# Substitutions in a minibinder against a DUF2299 domain-containing protein

The starting design is a 92-residue minibinder that rests helices 1 and 3 against its target, a DUF2299 domain-containing protein from the TACK group.

Target sequence, possibly a single domain: MNASRMRDNVERWLIHEGLKFEDIKNPENTFQILVKHAGPAGVPVEIFEPKAQQGVLVIGSKVNMKNNQIARYLGFSEDEKAKFEKKVADYCYTIQAINKNTTEDGKRKIGVYVVLDKEGNINQQELFDAMDRVSEMHEKTARFLMKTF

Starting binder sequence: MKKKKKKKEEFKEAFFEIVEDFEEKVDKILDDADKNPDEKDFEKAAKEIKKYFKEAIKVIPKKGDPEKLEFMTQTLRFAFIEIISELKKKFQ

In silico complex, binder last:
Amino acid sequence: MNASRMRDNVERWLIHEGLKFEDIKNPENTFQILVKHAGPAGVPVEIFEPKAQQGVLVIGSKVNMKNNQIARYLGFSEDEKAKFEKKVADYCYTIQAINKNTTEDGKRKIGVYVVLDKEGNINQQELFDAMDRVSEMHEKTARFLMKTF
Amino acid sequence: MKKKKKKKEEFKEAFFEIVEDFEEKVDKILDDADKNPDEKDFEKAAKEIKKYFKEAIKVIPKKGDPEKLEFMTQTLRFAFIEIISELKKKFQ
Repeated sequence: MNASRMRDNVERWLIHEGLKFEDIKNPENTFQILVKHAGPAGVPVEIFEPKAQQGVLVIGSKVNMKNNQIARYLGFSEDEKAKFEKKVADYCYTIQAINKNTTEDGKRKIGVYVVLDKEGNINQQELFDAMDRVSEMHEKTARFLMKTF
Repeated sequence: MKKKKKKKEEFKEAFFEIVEDFEEKVDKILDDADKNPDEKDFEKAAKEIKKYFKEAIKVIPKKGDPEKLEFMTQTLRFAFIEIISELKKKFQ
């Protein structure tokens, strides 16, 4: 697989900042990088260029629901789950976070994202500003979940 | 004060309406791909999804807070990206 110019730039910038990262294989992306411990809180941040729209860089983080939150969520009726999802989407809107939630092995993950759509003309400052923004969105969302449950 | 709050709620309502309408139209395409994979190829479905994405972008308000307008655009773009990736999985 040929690495994109954007992947090479992202790698170089991460190394320059002393951040540890790993490549994640995902056939839907030209590349996907995971920074396991980004920002002061050490939250996981993923960085990827989707094959569906090359030249776009997506930066995101999945907030893992805590065990007691998962247990309560799994006990929700379908109507209660829908109300919960709407509360999360509404909160993400207020902090201007793109929201996408997933369920993996019965565990609900609340995803928050930023999209950099600059046709491949992304610089180092823009990447790290996006990573900081996503780290902030992760922490705010985690705190929102604690207050909601 | 009341005008500002009403304008904020109208933009928020438009935001969710635009995104949900786009996703609803595309859900039908994804469902058809699940049920009848031999009747649709990836390229035809992807072209139809791209058409709905472009239509959704056109309904974004032309005036307003630049940051909120950009956020709406990026939300639609993220949804488009995720949907195309989902579609690809159905044809692999």

On helix 1, binder K12, F15 and F16 meet a target helix around Y93. Helix 3 reaches further: binder F71 also touches target Y93, F78 lies on the target's strands, and R77 pairs with target D117. Every structure and outcome here is computed; nothing is measured. Each variant is compared with its parent, the best design so far.

## F11V, K12N and F71E

Binder F11 grazes target Y93, K12 touches it and forms a salt bridge with target D90, and F71 lies against target Y93, Q96, A97 and I98. The predicted effect of these substitutions on binding is a large reduction. No reliable pose emerges. Putting a charge in place of the F71 ring may be costly, but the three changes cannot be separated.

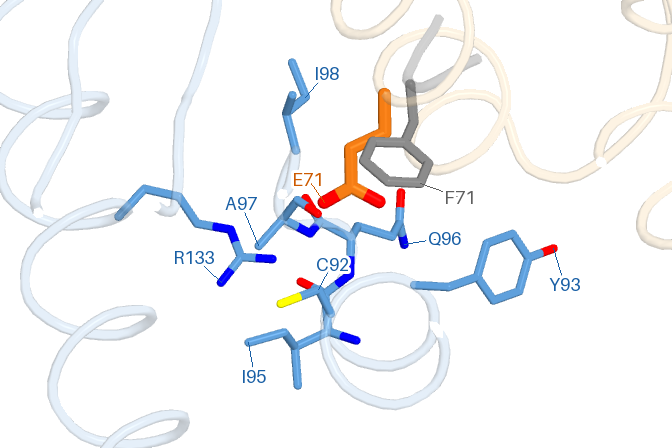
F71E, overlaid on the parent's pose near target Y93 and I98, with the old side chain gray, the new one orange and target residues blue. In every panel, a dashed line is a polar contact in that particular model; only those that persist from model to model count as bonds in the text.

## R77F

Binder R77 hydrogen-bonds to Q53 and forms a salt bridge with D117, both in target loops. The predicted binding outlook for R77F is negative. Phenylalanine touches both, plus target V56 and V115, but makes neither polar bond, suggesting that extra packing cannot replace polar partners here.

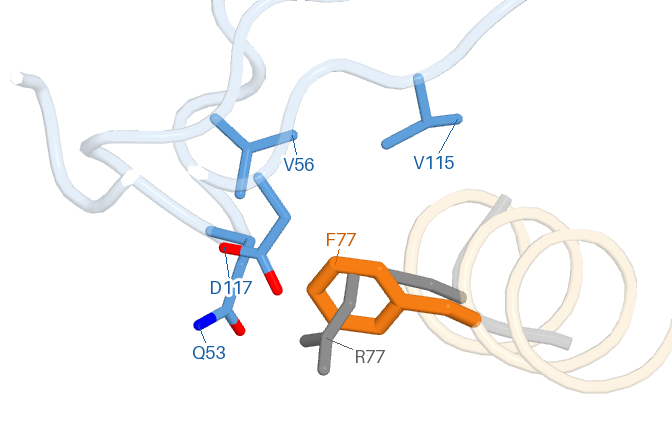
R77F among target Q53, V56, V115 and D117.

## K68Y

K68, in a binder loop, only brushes target Y93 and Q96. The computed binding call for K68Y is a gain. Tyrosine settles against both and hydrogen-bonds to the backbone of target T94, probably anchoring the loop. Elsewhere, binder F16 gains contact with target D90, and binder K89 a salt bridge with target E28. This variant becomes the parent.

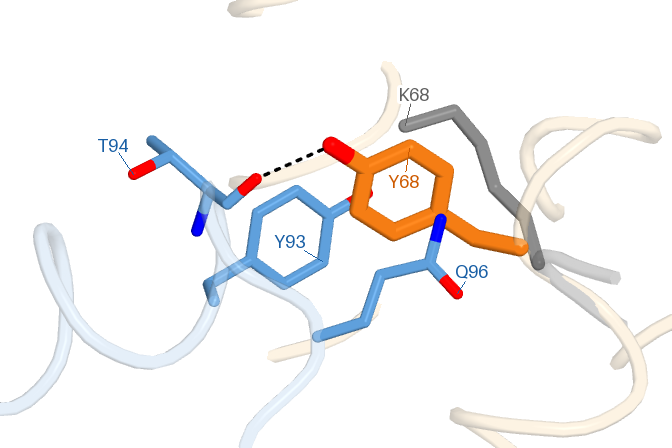
K68Y beside target Y93, T94 and Q96.

## K12R

Binder K12 touches target Y93 and pairs with target D90. Applied to this parent, K12R is predicted to be about neutral for binding. Arginine preserves those contacts, though it sits near the like charge of target K86. Either positive side chain seems to serve, and lysine stays.

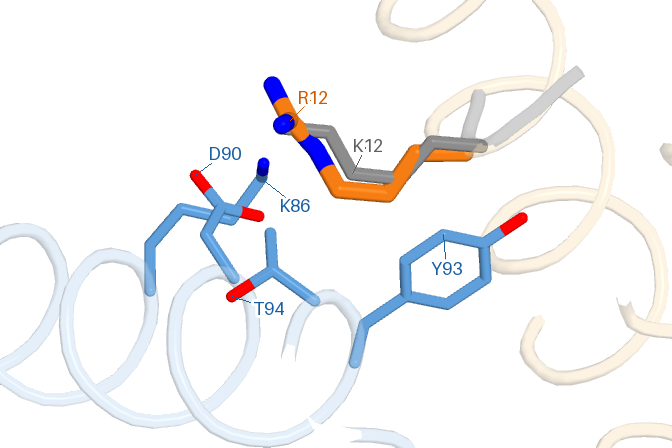
K12R near target K86, D90 and Y93.

## F16Y

Binder F16 rests on A89, D90 and Y93 of the target helix. The modelled effect of F16Y on binding is roughly neutral. Tyrosine trades that packing for a hydrogen bond to target D90, perhaps an even exchange. The parent keeps F16.

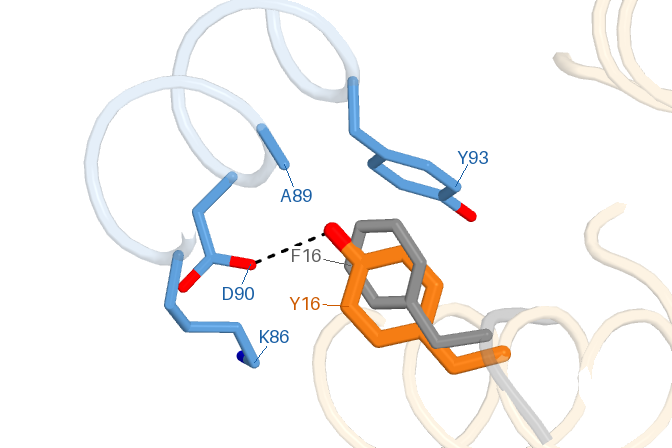
F16Y facing target A89, D90 and Y93.

## F71I

Binder F71 spans target Y93, Q96, A97 and I98. The predicted binding outlook for F71I is strongly negative. Isoleucine loses target Y93 while keeping the others. Hydrophobicity alone appears insufficient: the shorter, branched side chain probably cannot bridge from the target's strand to its helix.

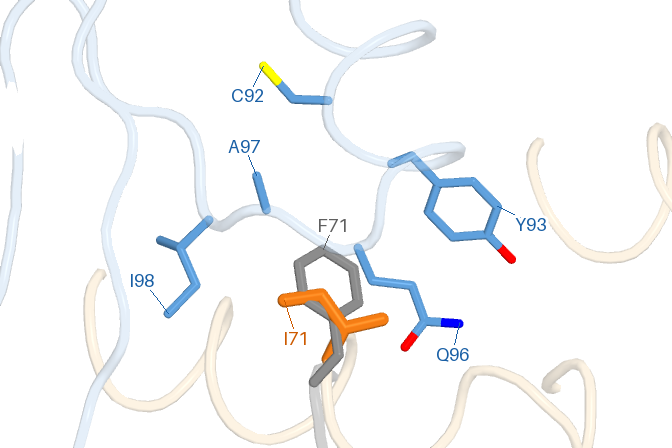
F71I with target Y93, Q96, A97 and I98.

## K8M, F11S and K88M

Binder K8 on helix 1 and K88 on helix 3 have no stable target contact, while F11 grazes target Y93. The computed binding call is essentially no change. Only M88 finds new partners, target K51 and A52. These positions seem peripheral, and the parent stands.

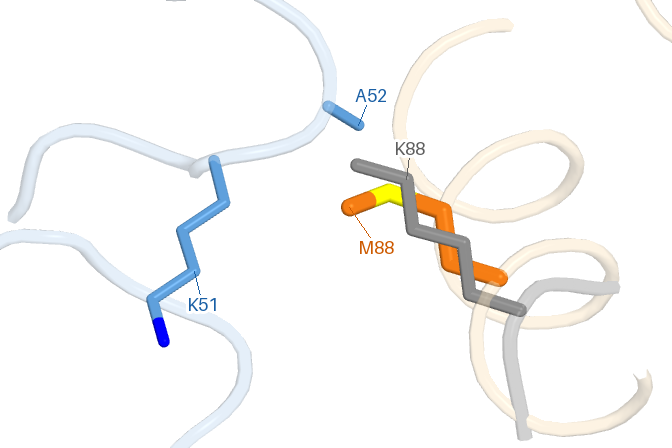
K88M beside target K51 and A52.

## F71G

This substitution removes the binder ring that covers target Y93 and Q96 through I98. F71G is predicted to be highly detrimental to binding. The binder can no longer be placed with confidence. Glycine probably leaves a cavity and may also loosen helix 3.

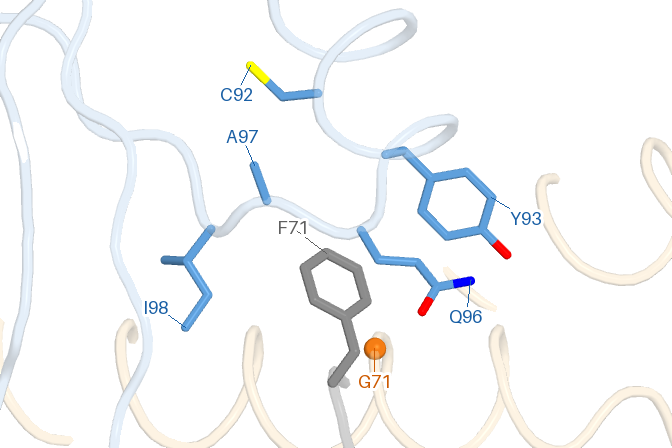
F71G near target Y93, Q96, A97 and I98.

## E13A, F16L and R77H

On helix 1, binder E13 pairs with target K86, close to the like charge of target D90, and F16 rests on the same target helix. Binder R77 bonds to target Q53 and D117. The expected effect on binding is a large reduction.

Binder A13 and L16 make no lasting contact, while H77 hydrogen-bonds to both of arginine's partners without a salt bridge. Binder Y68 also loses its backbone hydrogen bond. A looser helix 1 may contribute, but no single substitution can be blamed.

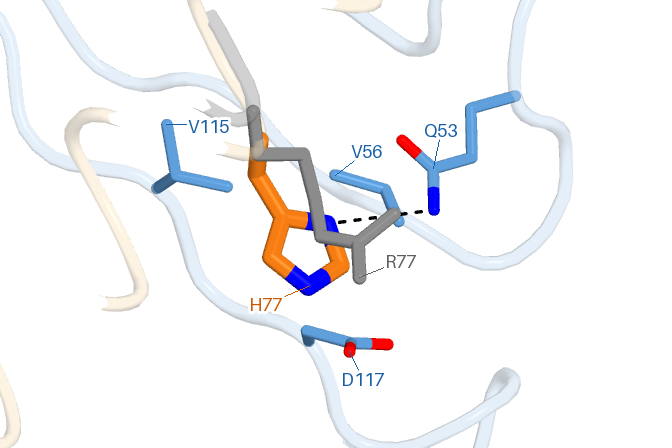
R77H near target Q53, V115 and D117.

## E67P, F71L and Q74M

Binder loop residue E67 skims target Q96, F71 occupies its patch beside target Y93, and Q74 touches target V115. The predicted binding outlook for this trio is negative. Binder P67 and L71 keep the same partners, and M74 adds target D117, although F16 slips off target D90. These contacts do not readily explain the decline.

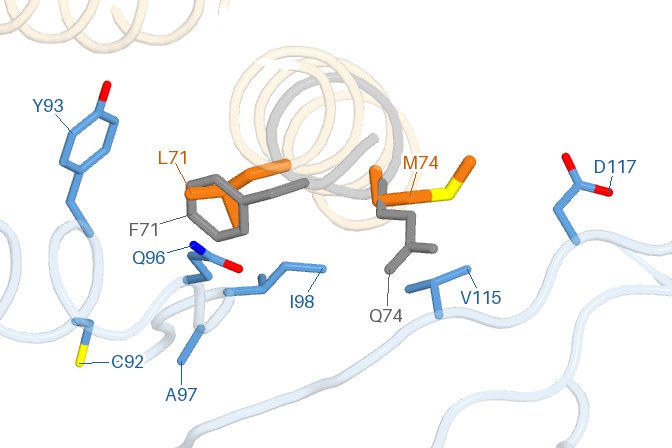
F71L and Q74M with target Y93, I98, V115 and D117.

## R77K

Binder R77 engages target Q53 and D117 through its charged tip. The computed binding call for R77K is little or no change. Lysine retains both the hydrogen bond and the salt bridge, so arginine's particular shape seems unnecessary. The parent is unchanged.

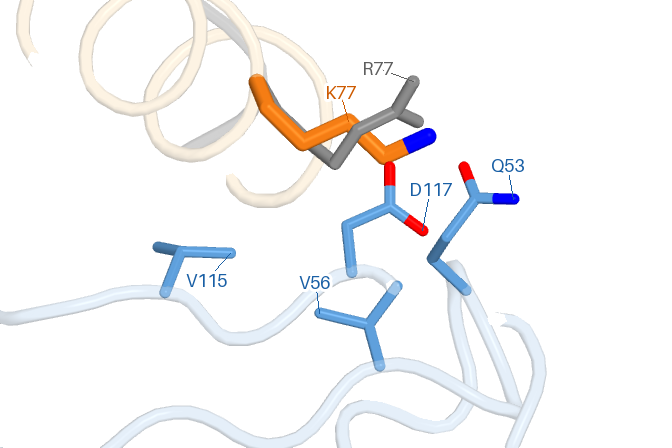
R77K beside target Q53 and D117.

## F11W, Y68Q and E82Y

Binder F11 grazes target Y93, Y68 engages target Y93, T94 and Q96, and E82 on helix 3 pairs with target K100. Together, the substitutions are predicted to be very detrimental to binding. W11 remains marginal, Q68 offers only a hydrogen bond to target Y93, and Y82 touches target K100 without a salt bridge. Both the lost loop packing and the lost charge pair plausibly matter.

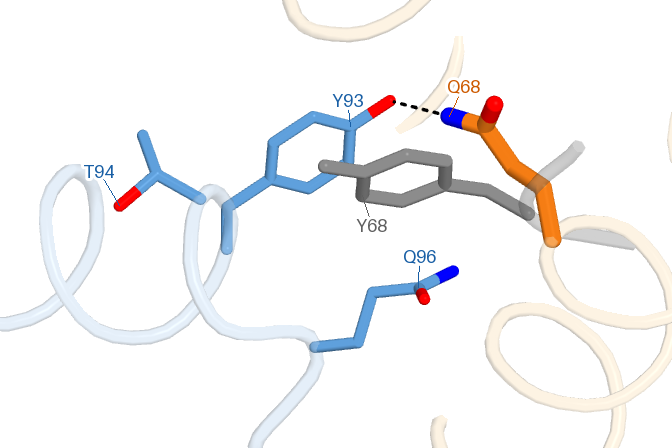
Y68Q next to target Y93, T94 and Q96.

## R77Q

This substitution removes the charge from binder R77, the partner of target Q53 and D117. Its predicted effect on binding is about neutral. Glutamine hydrogen-bonds to both. Read alongside lysine and phenylalanine, this suggests that polar bonding matters more here than charge. Arginine stays.

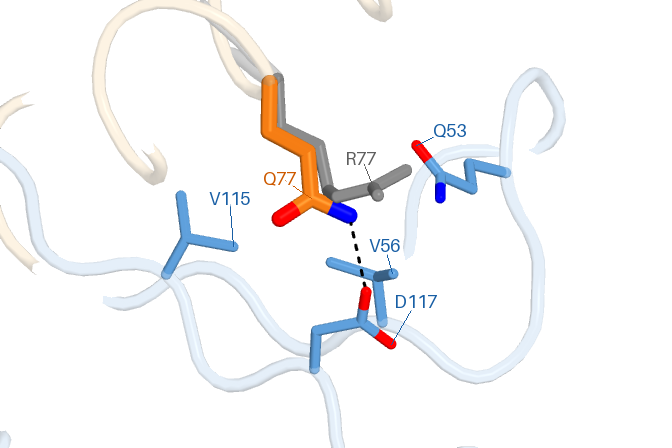
R77Q facing target Q53 and D117.

## Q74E, E82R and I84N

Along helix 3, binder Q74 touches target V115, E82 pairs with target K100, and I84 rests on target A52. The modelled binding outlook is strongly negative. With no dependable pose, explanations are tentative: E74 would put a charge against valine, R82 could repel lysine, and N84 would give up nonpolar packing.

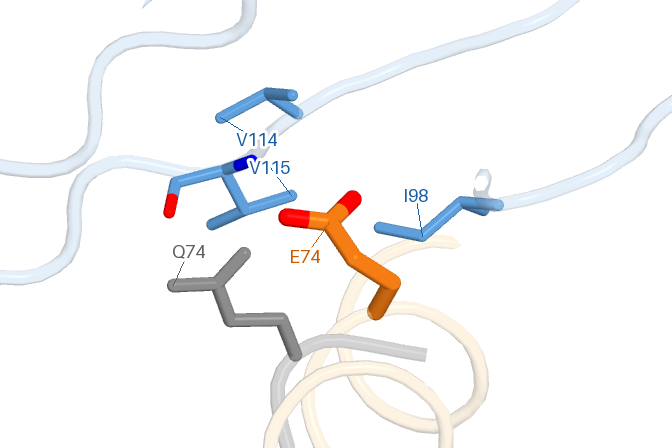
Q74E, overlaid on the parent's pose, near target I98, V114 and V115.

## T75W, K88M and K89R

Also on helix 3, binder T75 scarcely reaches target I98, K88 has no stable partner, and K89 pairs with target E28. The computed binding call is a gain. W75 spreads over target Y93, I98 and N99, M88 touches target A52, and R89 keeps the salt bridge.

The large tryptophan ring plausibly fills space that threonine leaves open, but no variant isolates its contribution. All three substitutions pass into the new parent.

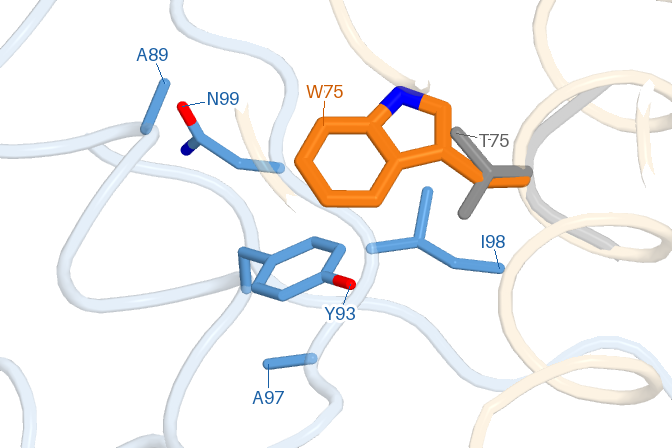
T75W against target Y93, I98 and N99.

## E13Q, F71I and W75M

Binder E13 pairs with target K86, while F71 and W75 both contact target Y93 and I98. These substitutions are predicted to be detrimental to binding. Q13 loses the salt bridge, I71 retains only target Q96, and M75 touches target Y93, Q96 and I98. Helix 1 also sheds packing against target A89 and D90. The decline agrees with F71I alone, though the other changes may contribute.

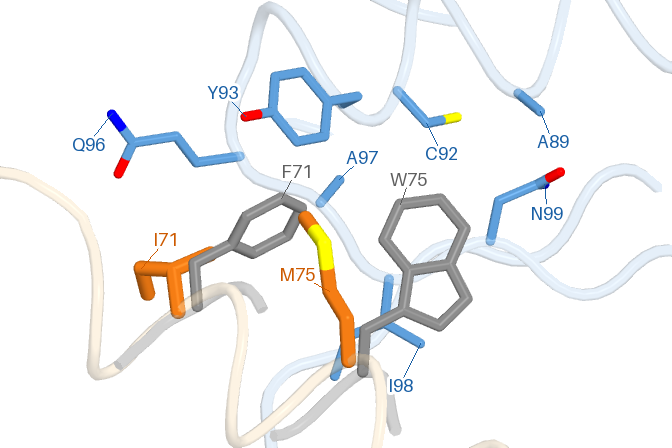
W75M and F71I with target Y93, Q96, I98 and N99.

## F15Y

Binder F15, on helix 1, leans against target Y93. The predicted effect of F15Y on binding is a large reduction. Tyrosine keeps that partner, so the contacts do not explain the result. The added hydroxyl may be poorly accommodated in a nonpolar space.

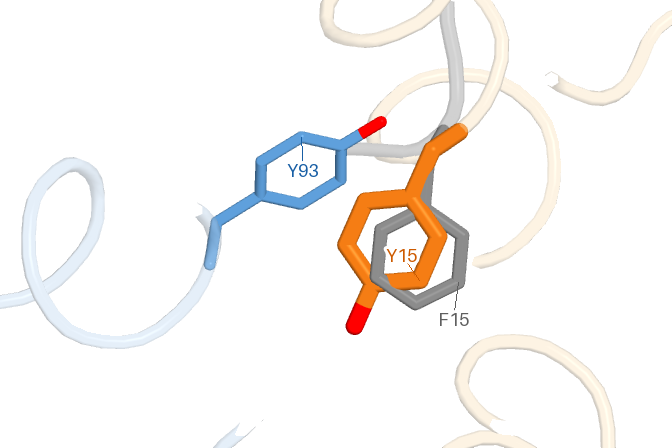
F15Y beside target Y93.

## The resulting design

The best design carries K68Y, T75W, K88M and K89R. It is predicted to bind better than the starting design, with a confidently modelled interface.

Final binder sequence: MKKKKKKKEEFKEAFFEIVEDFEEKVDKILDDADKNPDEKDFEKAAKEIKKYFKEAIKVIPKKGDPEYLEFMTQWLRFAFIEIISELMRKFQ

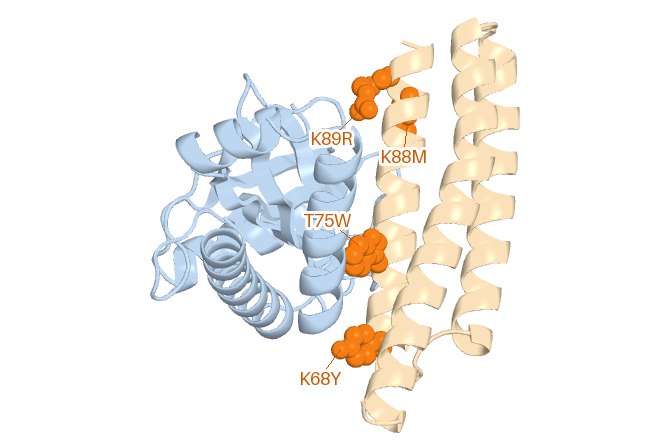
The final complex, with the target pale blue, the binder pale orange and the side chains that differ from the start as orange spheres.

## What this target wants from a binder

The predictions favor aromatic side chains gathered around target Y93 and I98: phenylalanine at binder positions 15 and 71, tyrosine at 68 and, less certainly, tryptophan at 75. Position 16 accepts phenylalanine or tyrosine. Binder F78 and I81 extend the nonpolar contact over the target's strands, though neither is varied.

Around this core, they favor a hydrogen-bonding side chain at binder position 77, whether arginine, lysine or glutamine, and accept either lysine or arginine at 12. The best design also pairs binder E13 with target K86 and binder R89 with target E28, though neither pair is tested alone.

The predictions argue against shrinking binder F71, adding a hydroxyl to F15, or placing phenylalanine at 77. Combined substitutions also suggest caution about removing the binder's Y68 ring or the negative charges at positions 13 and 82.